# A nanobody against a CopG-family ribbon-helix-helix protein

The surface covered by this nanobody comprised the target's N-terminal segment, a helical face mixing charged and nonpolar side chains, and a short loop leading into an acidic helix. The target was a CopG-family ribbon-helix-helix protein from an Anaerolineae bacterium. All structures and binding effects described here were inferred by computation, not observed in experiments.

Target sequence: MKMAEATRQLNIRIPESLIEELERIATEEQMDRTSVARKLLIEGVHRWRLAHALRLYEQGRITKERAAEMAGVSIYEILDELRQRGTVAQYGLEELREDLTLLRQRYRSK

Starting nanobody: DVQLVESGGGLVQAGGSLRVSCAASGRTDDIKTVGWFRQAPGKEREFVAAIILSYDLTYYADSVKGRFTISRDSAKNTVYLQMNSLKPEDTAVYYCAAGHYRSFFLVRREYGYQYWGQGTQVTVSS

Folding the sequences together gives this model.
């Protein structure tokens, strides 16, 4: 089983009001402030990676499969994001048929 | 190539505590995330908790937040779920799952996990 990755210090200054927000979040989530900040930063990097991959897909530069690979998620997560965003302008007819088949399988097997 | 074995289930009174364990063996280097799911009779399996190992990040279903704690012992290739303040509604078979992704987008999704244990029964009586 993998150990946690080695860490290095990141030295940044942030606004006082954001510190206060982190403290409020820490109380609500029952975490310490440093753990909240670290978690949100890691999630932010992952959100950026997903958004970047989706932009490249929407520009026609990569496939849905490559976007999933770049974002480190499954193809189902890419399809969910496209559905939630309402982004359909880059679909061809055959791609749409394939996506609908995958979604029907997901919901039908529930 | 990865085997997961749950243990530690049993019968406990409401308000009590129980710790379940998930021991991993085989090619454990490929495991990035370990999750706990549960299935009550007549219900669909639902997410309980997960840990992304390399980040040491934890996630919980709202229904268990504040009562359950996921942890790990990497030297023993084991992940634990400490369950406190147990309720009859927590009665279920608890499954350990392991997956290749380390993205928080997938920790709550069954399809984020490629390996599954056999489950351990937890019964909470009133």
């Amino acid at each position: 089983m993998k150990m946690a990755e080695a860490t290095r210090q990141l030295n940044i200054r942030i606004p006082e009001s954001l510190i206060e927000e982190l403290e409020r979040i820490a109380t609500e989530e029952q975490m310490d402030r440093t753990s909240v900040a670290r978690k949100l930063l890691i999630e932010g990097v992952h959100r950026w990676r997903l958004a970047h991959a989706l932009r490249l897909y929407e520009q026609g530069r990569i496939t849905k499969e490559r976007a999933a690979e770049m974002a480190g998620v499954s193809i189902y997560e890419i399809l969910d994001e496209l559905r939630q965003r309402g982004t359909v302008a880059q679909y061809g007819l055959e791609e749409l048929r394939e996506d609908l088949t995958l979604l029907r399988q997901r919901y039908r097997s529930k | 190539d990865v085997q997961l074995v749950e243990s530690g289930g049993g019968l406990v009174q409401a308000g009590g505590s129980l710790r379940v364990s998930c021991a991993a063996s085989g090619r454990t280097d490929d495991i990035k995330t370990v999750g706990w799911f549960r299935q009550a009779p007549g219900k669909e399996r639902e997410f309980v908790a997960a840990i992304i190992l390399s980040y040491d990040l934890t996630y919980y279903a709202d229904s268990v937040k504040g009562r359950f704690t996921i942890s790990r012992d990497s030297a023993k290739n084991t992940v634990y779920l400490q369950m406190n303040s147990l309720k009859p509604e927590d009665t279920a078979v608890y499954y350990c799952a392991a997956g290749h992704y380390r993205s928080f987008f997938l920790v709550r999704r069954e399809y984020g996990y490629q390996y599954w244990g056999q489950g351990t029964q937890v019964t909470v009586s009133s």

Residues are numbered sequentially along each chain, without an antibody numbering scheme. Each design made changes to the reference, the best nanobody so far, and was compared with it.

## CDR2 and CDR3 on the helical face

The first design was S54Y/Y59Q/L106Y. In CDR2, Ser54 had paired backbones with the target's Glu5, and Tyr59 had lain against Lys39 and hydrogen-bonded to Glu43. CDR3's Leu106 had touched the target's Val73. Predicted affinity worsened sharply, and no reliable pose emerged. Added bulk or the loss of Tyr59's ring may have been responsible.

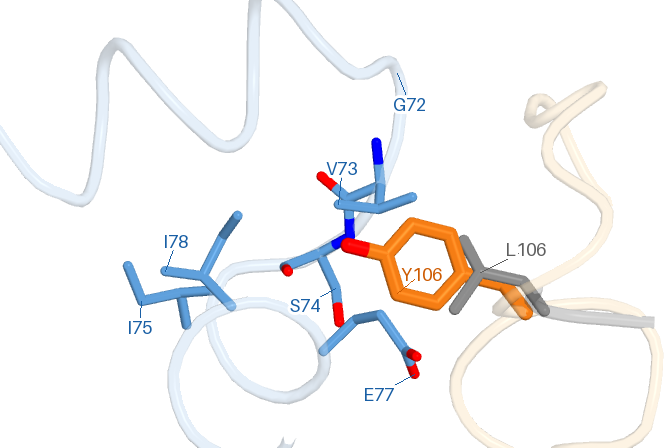
L106Y overlaid on the reference pose near target Val73 and Glu77, with the old side chain gray, the new one orange and target residues blue. In every panel, a dashed line is a polar contact in that particular model; some don't hold up in repeat predictions, and the text doesn't count them.

Next came Y55R/Y101H/R109Q. CDR2's Tyr55 had rested on the target's Ile42 and His46, hydrogen-bonding to His46 and, through its backbone, to Arg38. In CDR3, Tyr101 had contacted the target's Val73 and Arg109 had grazed Glu77. The computed effect on binding was strongly unfavorable, leaving the complex unresolved. Arginine plausibly suited a nonpolar spot beside the target's Arg38 poorly.

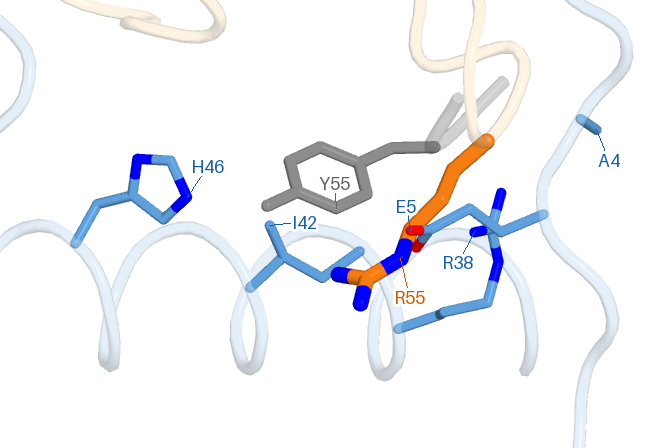
Y55R overlaid on the reference pose near target Arg38, Ile42 and His46.

T28I/Y55V/Y101M replaced the same tyrosines, plus CDR1's Thr28, which had hydrogen-bonded to the backbone of the target's Met1. This made the nanobody a much poorer predicted binder, without a dependable pose. All the replacements were nonpolar, so hydrophobicity alone apparently could not substitute for the original rings and hydroxyls.

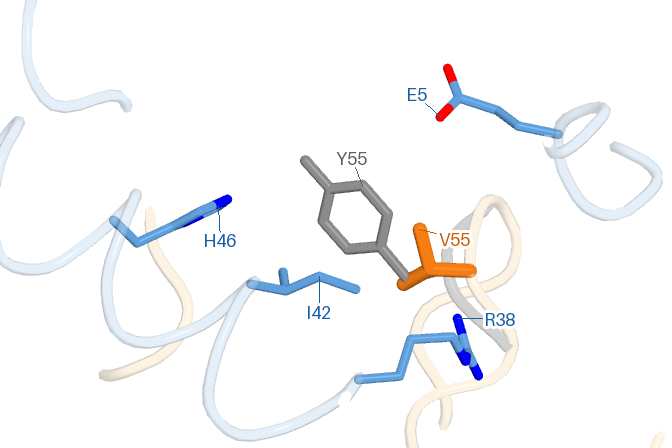
Y55V overlaid on the reference pose near target Ile42 and His46.

In L57E/F105Y, CDR2's Leu57 had covered the target's Lys39 and Ile42, while CDR3's Phe105 had nestled among His46, Arg47, Leu50, Val73 and Glu77. The predicted outcome was a large loss of affinity, with no settled placement. Both changes put polar groups into packed positions, where shedding water is costly.

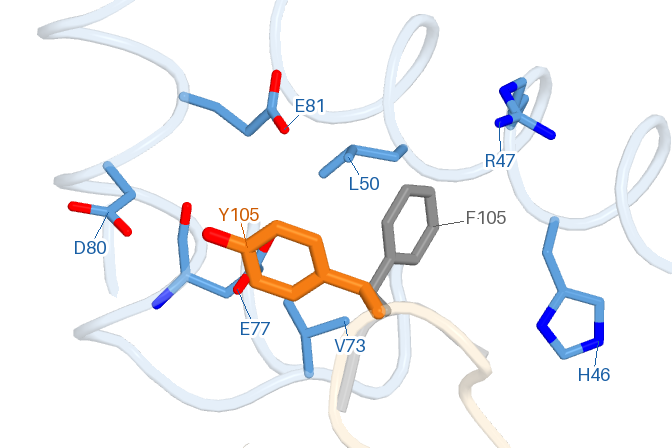
F105Y overlaid on the reference pose near target His46, Arg47, Leu50 and Glu77.

Y55P/T58S/Y59P altered both helix-facing tyrosines of CDR2 and Thr58, whose backbone had bonded to the target's Lys39. Affinity was estimated to be far below the reference's, and the pose was indeterminate. Prolines remove the rings and constrain the backbone, which probably distorted CDR2.

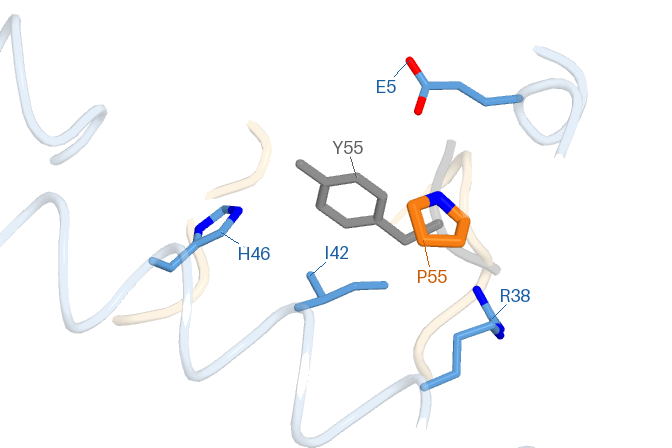
Y55P overlaid on the reference pose near target Arg38, Ile42 and His46.

## The N-terminal segment and the Gly72 loop

S54E/D56Y/L106S revisited Ser54, beside the target's Glu5, and Leu106, on its Val73, and included CDR2's Asp56, which had skimmed Ala4 and Arg38. Predicted affinity improved, and this design became the reference. Glu54 kept the backbone pairing and leaned on the target's Lys2, Ser106 hydrogen-bonded to Glu77, and Tyr56 found no lasting partner. CDR1 gained backbone bonds to the target's Met1 and Lys2, although some contacts went, including the nanobody's Arg102 salt bridge to Glu5. An acid near lysine and a hydroxyl near glutamate were both plausible contributors.

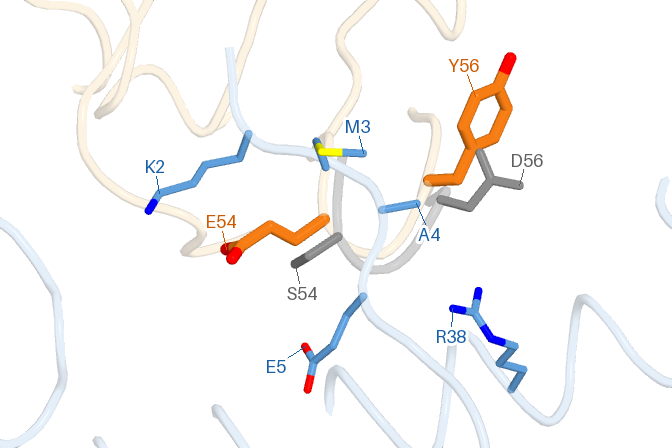
S54E/D56Y near target Lys2, Ala4, Glu5 and Arg38.

In L57I/H100K/R102Y, Leu57 had sat on the target's Lys39 and Ile42. In CDR3, His100 had lacked a steady contact and Arg102 had lain near the target's like-charged Arg49. The computed effect was favorable, and all three changes were carried forward. Ile57 preserved the packing, Lys100 stayed unengaged, and Tyr102 met the target's His46 and paired backbones with Gly72. Exchanging repulsion for ring packing was the likeliest explanation, though it was not tested alone.

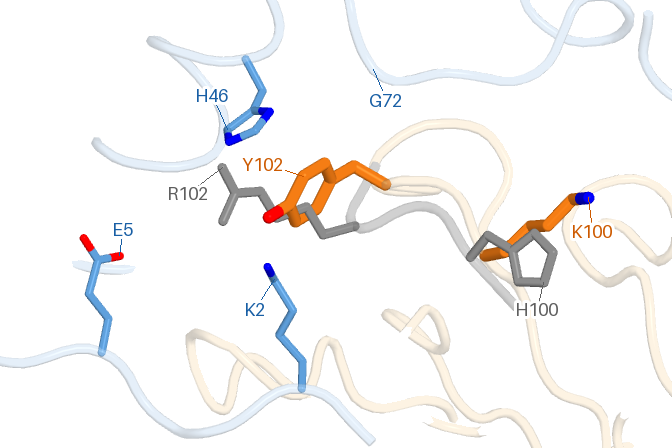
R102Y/H100K with target His46, Gly72, Lys2 and Glu5.

## The aromatic contacts and the acidic helix

Y59W/Y102R/F104Y replaced Tyr59, on the target's Lys39 and Glu43; Tyr102, on His46 and Gly72; and CDR3's Phe104, on Ile42, Glu43 and His46. The result was a far poorer predicted binder that could not be placed reliably. Restoring positive charge near the target's Arg49 may have hurt, as may enlarging the other rings.

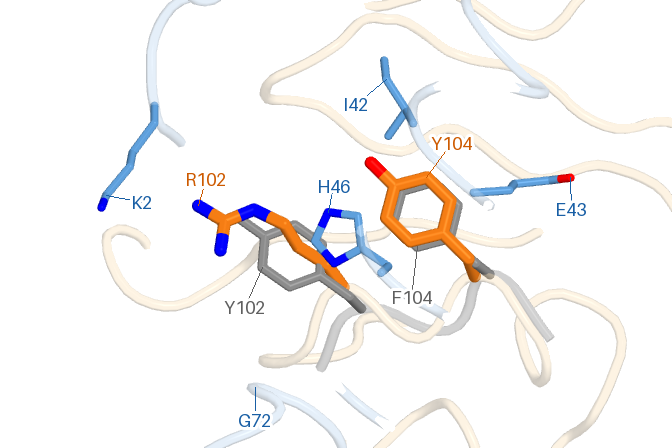
Y102R/F104Y overlaid on the reference pose near target Ile42, Glu43, His46 and Gly72.

Y55F/Y59Q/R109E changed the tyrosines bonded to the target's His46 and Glu43, and Arg109, by now salt-bridged to its Asp80. The prediction was a steep loss of affinity, with no trustworthy pose. Phenylalanine could not supply Tyr55's hydroxyl, glutamine lacked Tyr59's ring, and Glu109 would probably have repelled the target's Asp80.

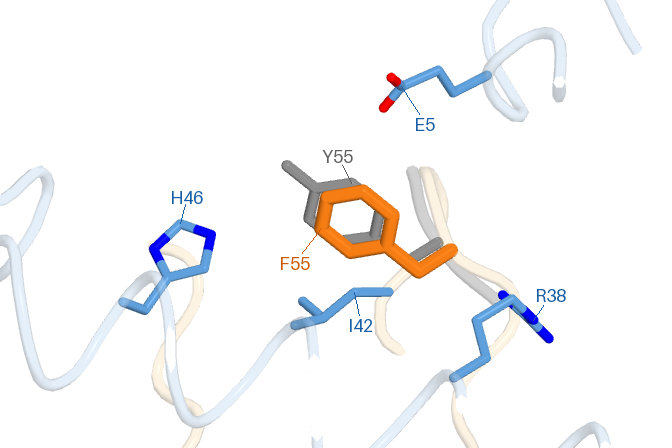
Y55F overlaid on the reference pose near target Ile42 and His46.

F104L/E110R/Y111F lay wholly in CDR3. Phe104 had covered the helical face, Glu110 had brushed the target's Tyr107, and Tyr111 had spanned Tyr76, Glu77, Asp80 and Tyr107, hydrogen-bonding to Asp80. Estimated affinity was close to that of the reference, which was retained. Leu104 still touched the target's Glu43 and His46, Phe111 kept Glu77 and Asp80, and Arg110 had no stable partner. Nonpolar packing seemingly sufficed here, unless opposing effects cancelled.

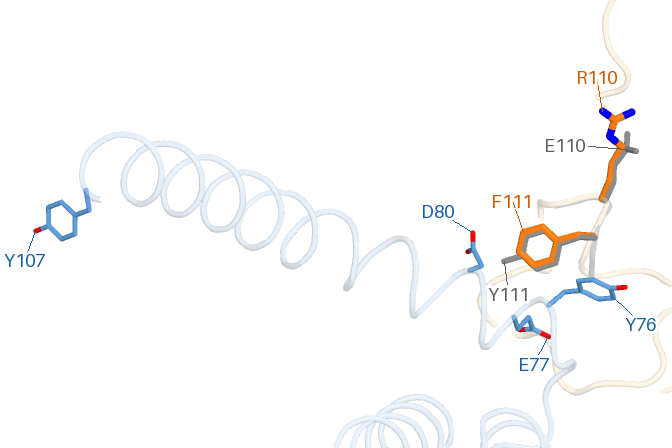
Y111F/E110R near target Tyr76, Glu77, Asp80 and Tyr107.

G99S/S103T changed CDR3's Gly99, which had made no steady contact, and Ser103, which had only grazed the target's Glu77. Predicted affinity improved, making this the new reference. Neither position gained a contact, but the nanobody's Tyr102 now also packed against the target's Gly72. The contacts explained little, though the more constrained residues may have steadied the loop.

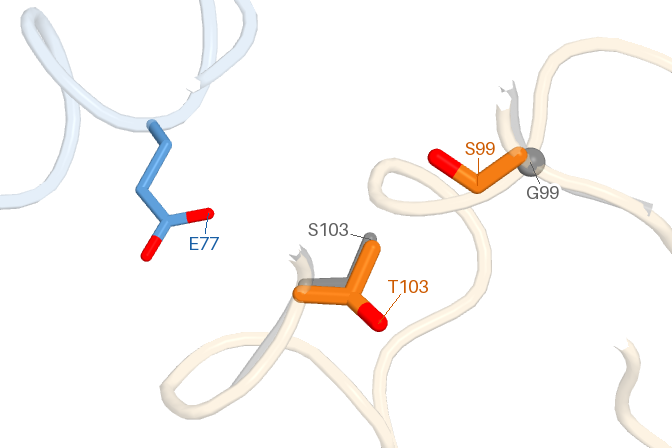
S103T/G99S with target Glu77.

## CDR1 and the rim of CDR3

In D30S/Y56D/G112M, CDR1's Asp30 had brushed the target's Lys2, while Tyr56 and CDR3's Gly112 had no consistent partners. The modelled effect on binding was unfavorable. Ser30 made no steady contact, Asp56 skimmed the target's Ala4, and Met112 reached Glu77. The nanobody's Thr28 and Ile31 lost their backbone pairing with the target's N-terminus, which may have outweighed new contacts there from Thr28 and framework Ser74.

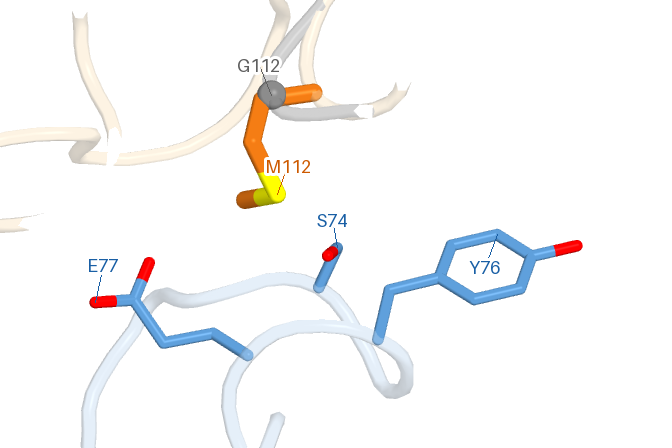
G112M near target Ser74, Tyr76 and Glu77.

D29S/G112M combined the same glycine change with one at CDR1's Asp29, which had lightly touched the target's Met1 and Lys2. This gave a much poorer predicted binder. Ser29 kept those light contacts and Met112 again met the target's Glu77, but the nanobody's Tyr111 left Glu77 and Asp80, and its Lys32 left Lys2. Methionine may have displaced Tyr111, though the contacts did not clearly explain so large a drop.

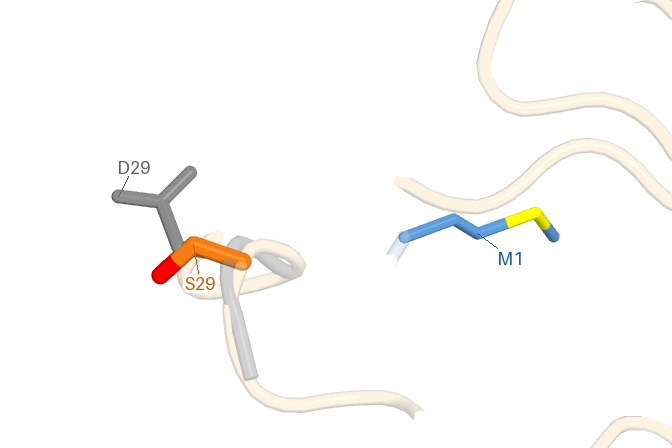
D29S near target Met1.

In T28S/D30L/Y101E, Thr28 had paired backbones with the target's Met1, Asp30 had grazed Lys2, and Tyr101 had covered Gly72, Val73 and Ser74. The predicted outcome was a large loss of affinity. Neither new CDR1 residue held a contact, and both Glu101 and the neighboring Tyr102 lost the target's Gly72. Glutamate probably made a poor cover for this uncharged stretch of loop.

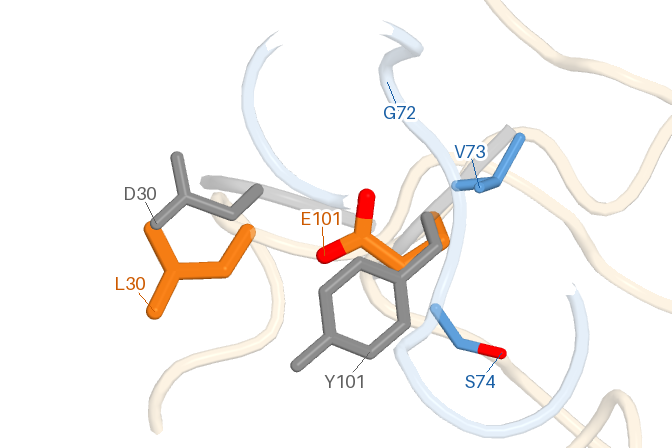
Y101E/D30L with target Gly72, Val73 and Ser74.

Y55F/Y102R/S106L altered Tyr55 and Tyr102, both on the target's His46, and Ser106, bonded to its Glu77. Affinity was estimated to be lower than the reference's. Phe55 packed against the target's Ile42 and His46 without the side-chain hydrogen bond. Arg102 bonded to the target's His46 but lost Gly72 and approached Arg49. Leu106 touched the target's Tyr76, Glu77 and Asp80, while Tyr111 lost both acids. The new contacts evidently did not repay the lost ones and the repulsion.

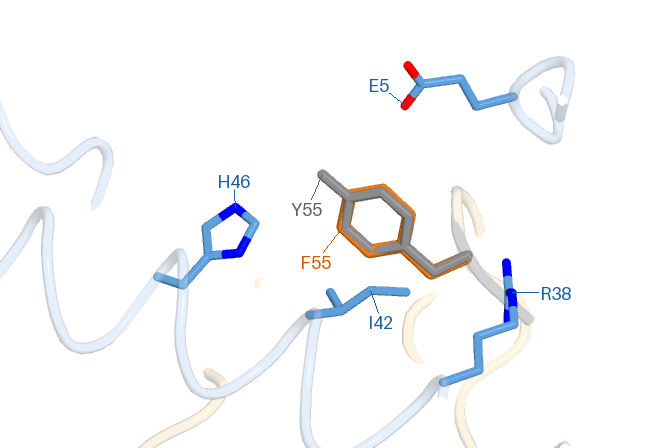
Y55F near target Arg38, Ile42 and His46.

R108E/G112M changed CDR3's Arg108 and Gly112, neither of which had steadily touched the target. Predicted affinity worsened. Glu108 remained unengaged, while Met112 settled on the target's Glu77 and Tyr111 again lost Glu77 and Asp80. Every design containing G112M fell behind, suggesting that a small residue suited this position, although the change was never made alone.

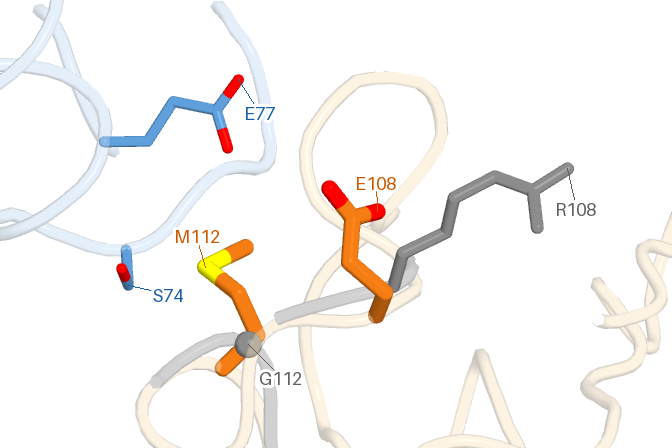
G112M/R108E with target Ser74 and Glu77.

## The interface as a whole

The best design carried S54E/D56Y/L57I/G99S/H100K/R102Y/S103T/L106S. Its modelled interface was confident, and its predicted binding was far better than the starting nanobody's.

Final nanobody: DVQLVESGGGLVQAGGSLRVSCAASGRTDDIKTVGWFRQAPGKEREFVAAIILEYYITYYADSVKGRFTISRDSAKNTVYLQMNSLKPEDTAVYYCAASKYYTFFSVRREYGYQYWGQGTQVTVSS

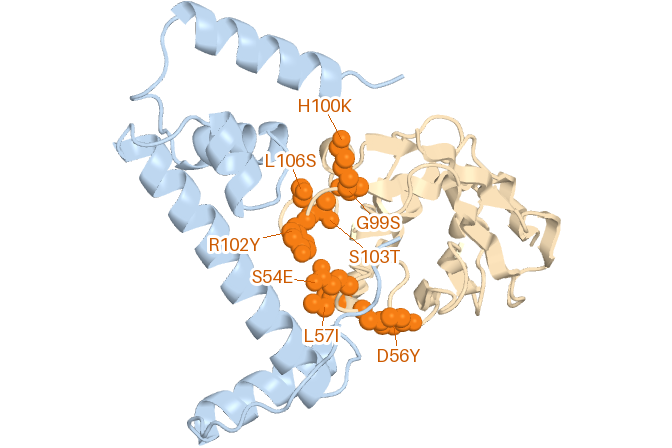
The final complex, with the target pale blue, the nanobody pale orange and side chains that differ from the start as orange spheres.

Because changes came in groups, preferences at single positions remained inferences. On the target's helical face, from Arg38 to Arg47, the predictions favored tyrosines at nanobody positions 55 and 59, able both to pack and to hydrogen-bond. They also favored a branched nonpolar residue at 57, phenylalanine or leucine at 104, and phenylalanine at 105.

At the target's N-terminus, they favored backbone pairing through the nanobody's Thr28, Ile31 and Glu54. The Gly72 loop was best served by tyrosines at nanobody positions 101 and 102. The target's Glu77 and Asp80 were matched by a small hydroxyl at 106, a positive charge at 109 and an aromatic ring at 111.

The predictions argued against prolines in CDR2, charges at packed positions 55, 57 and 101, arginine at 102, bulk at 106 or 112, and giving up CDR1's aspartates.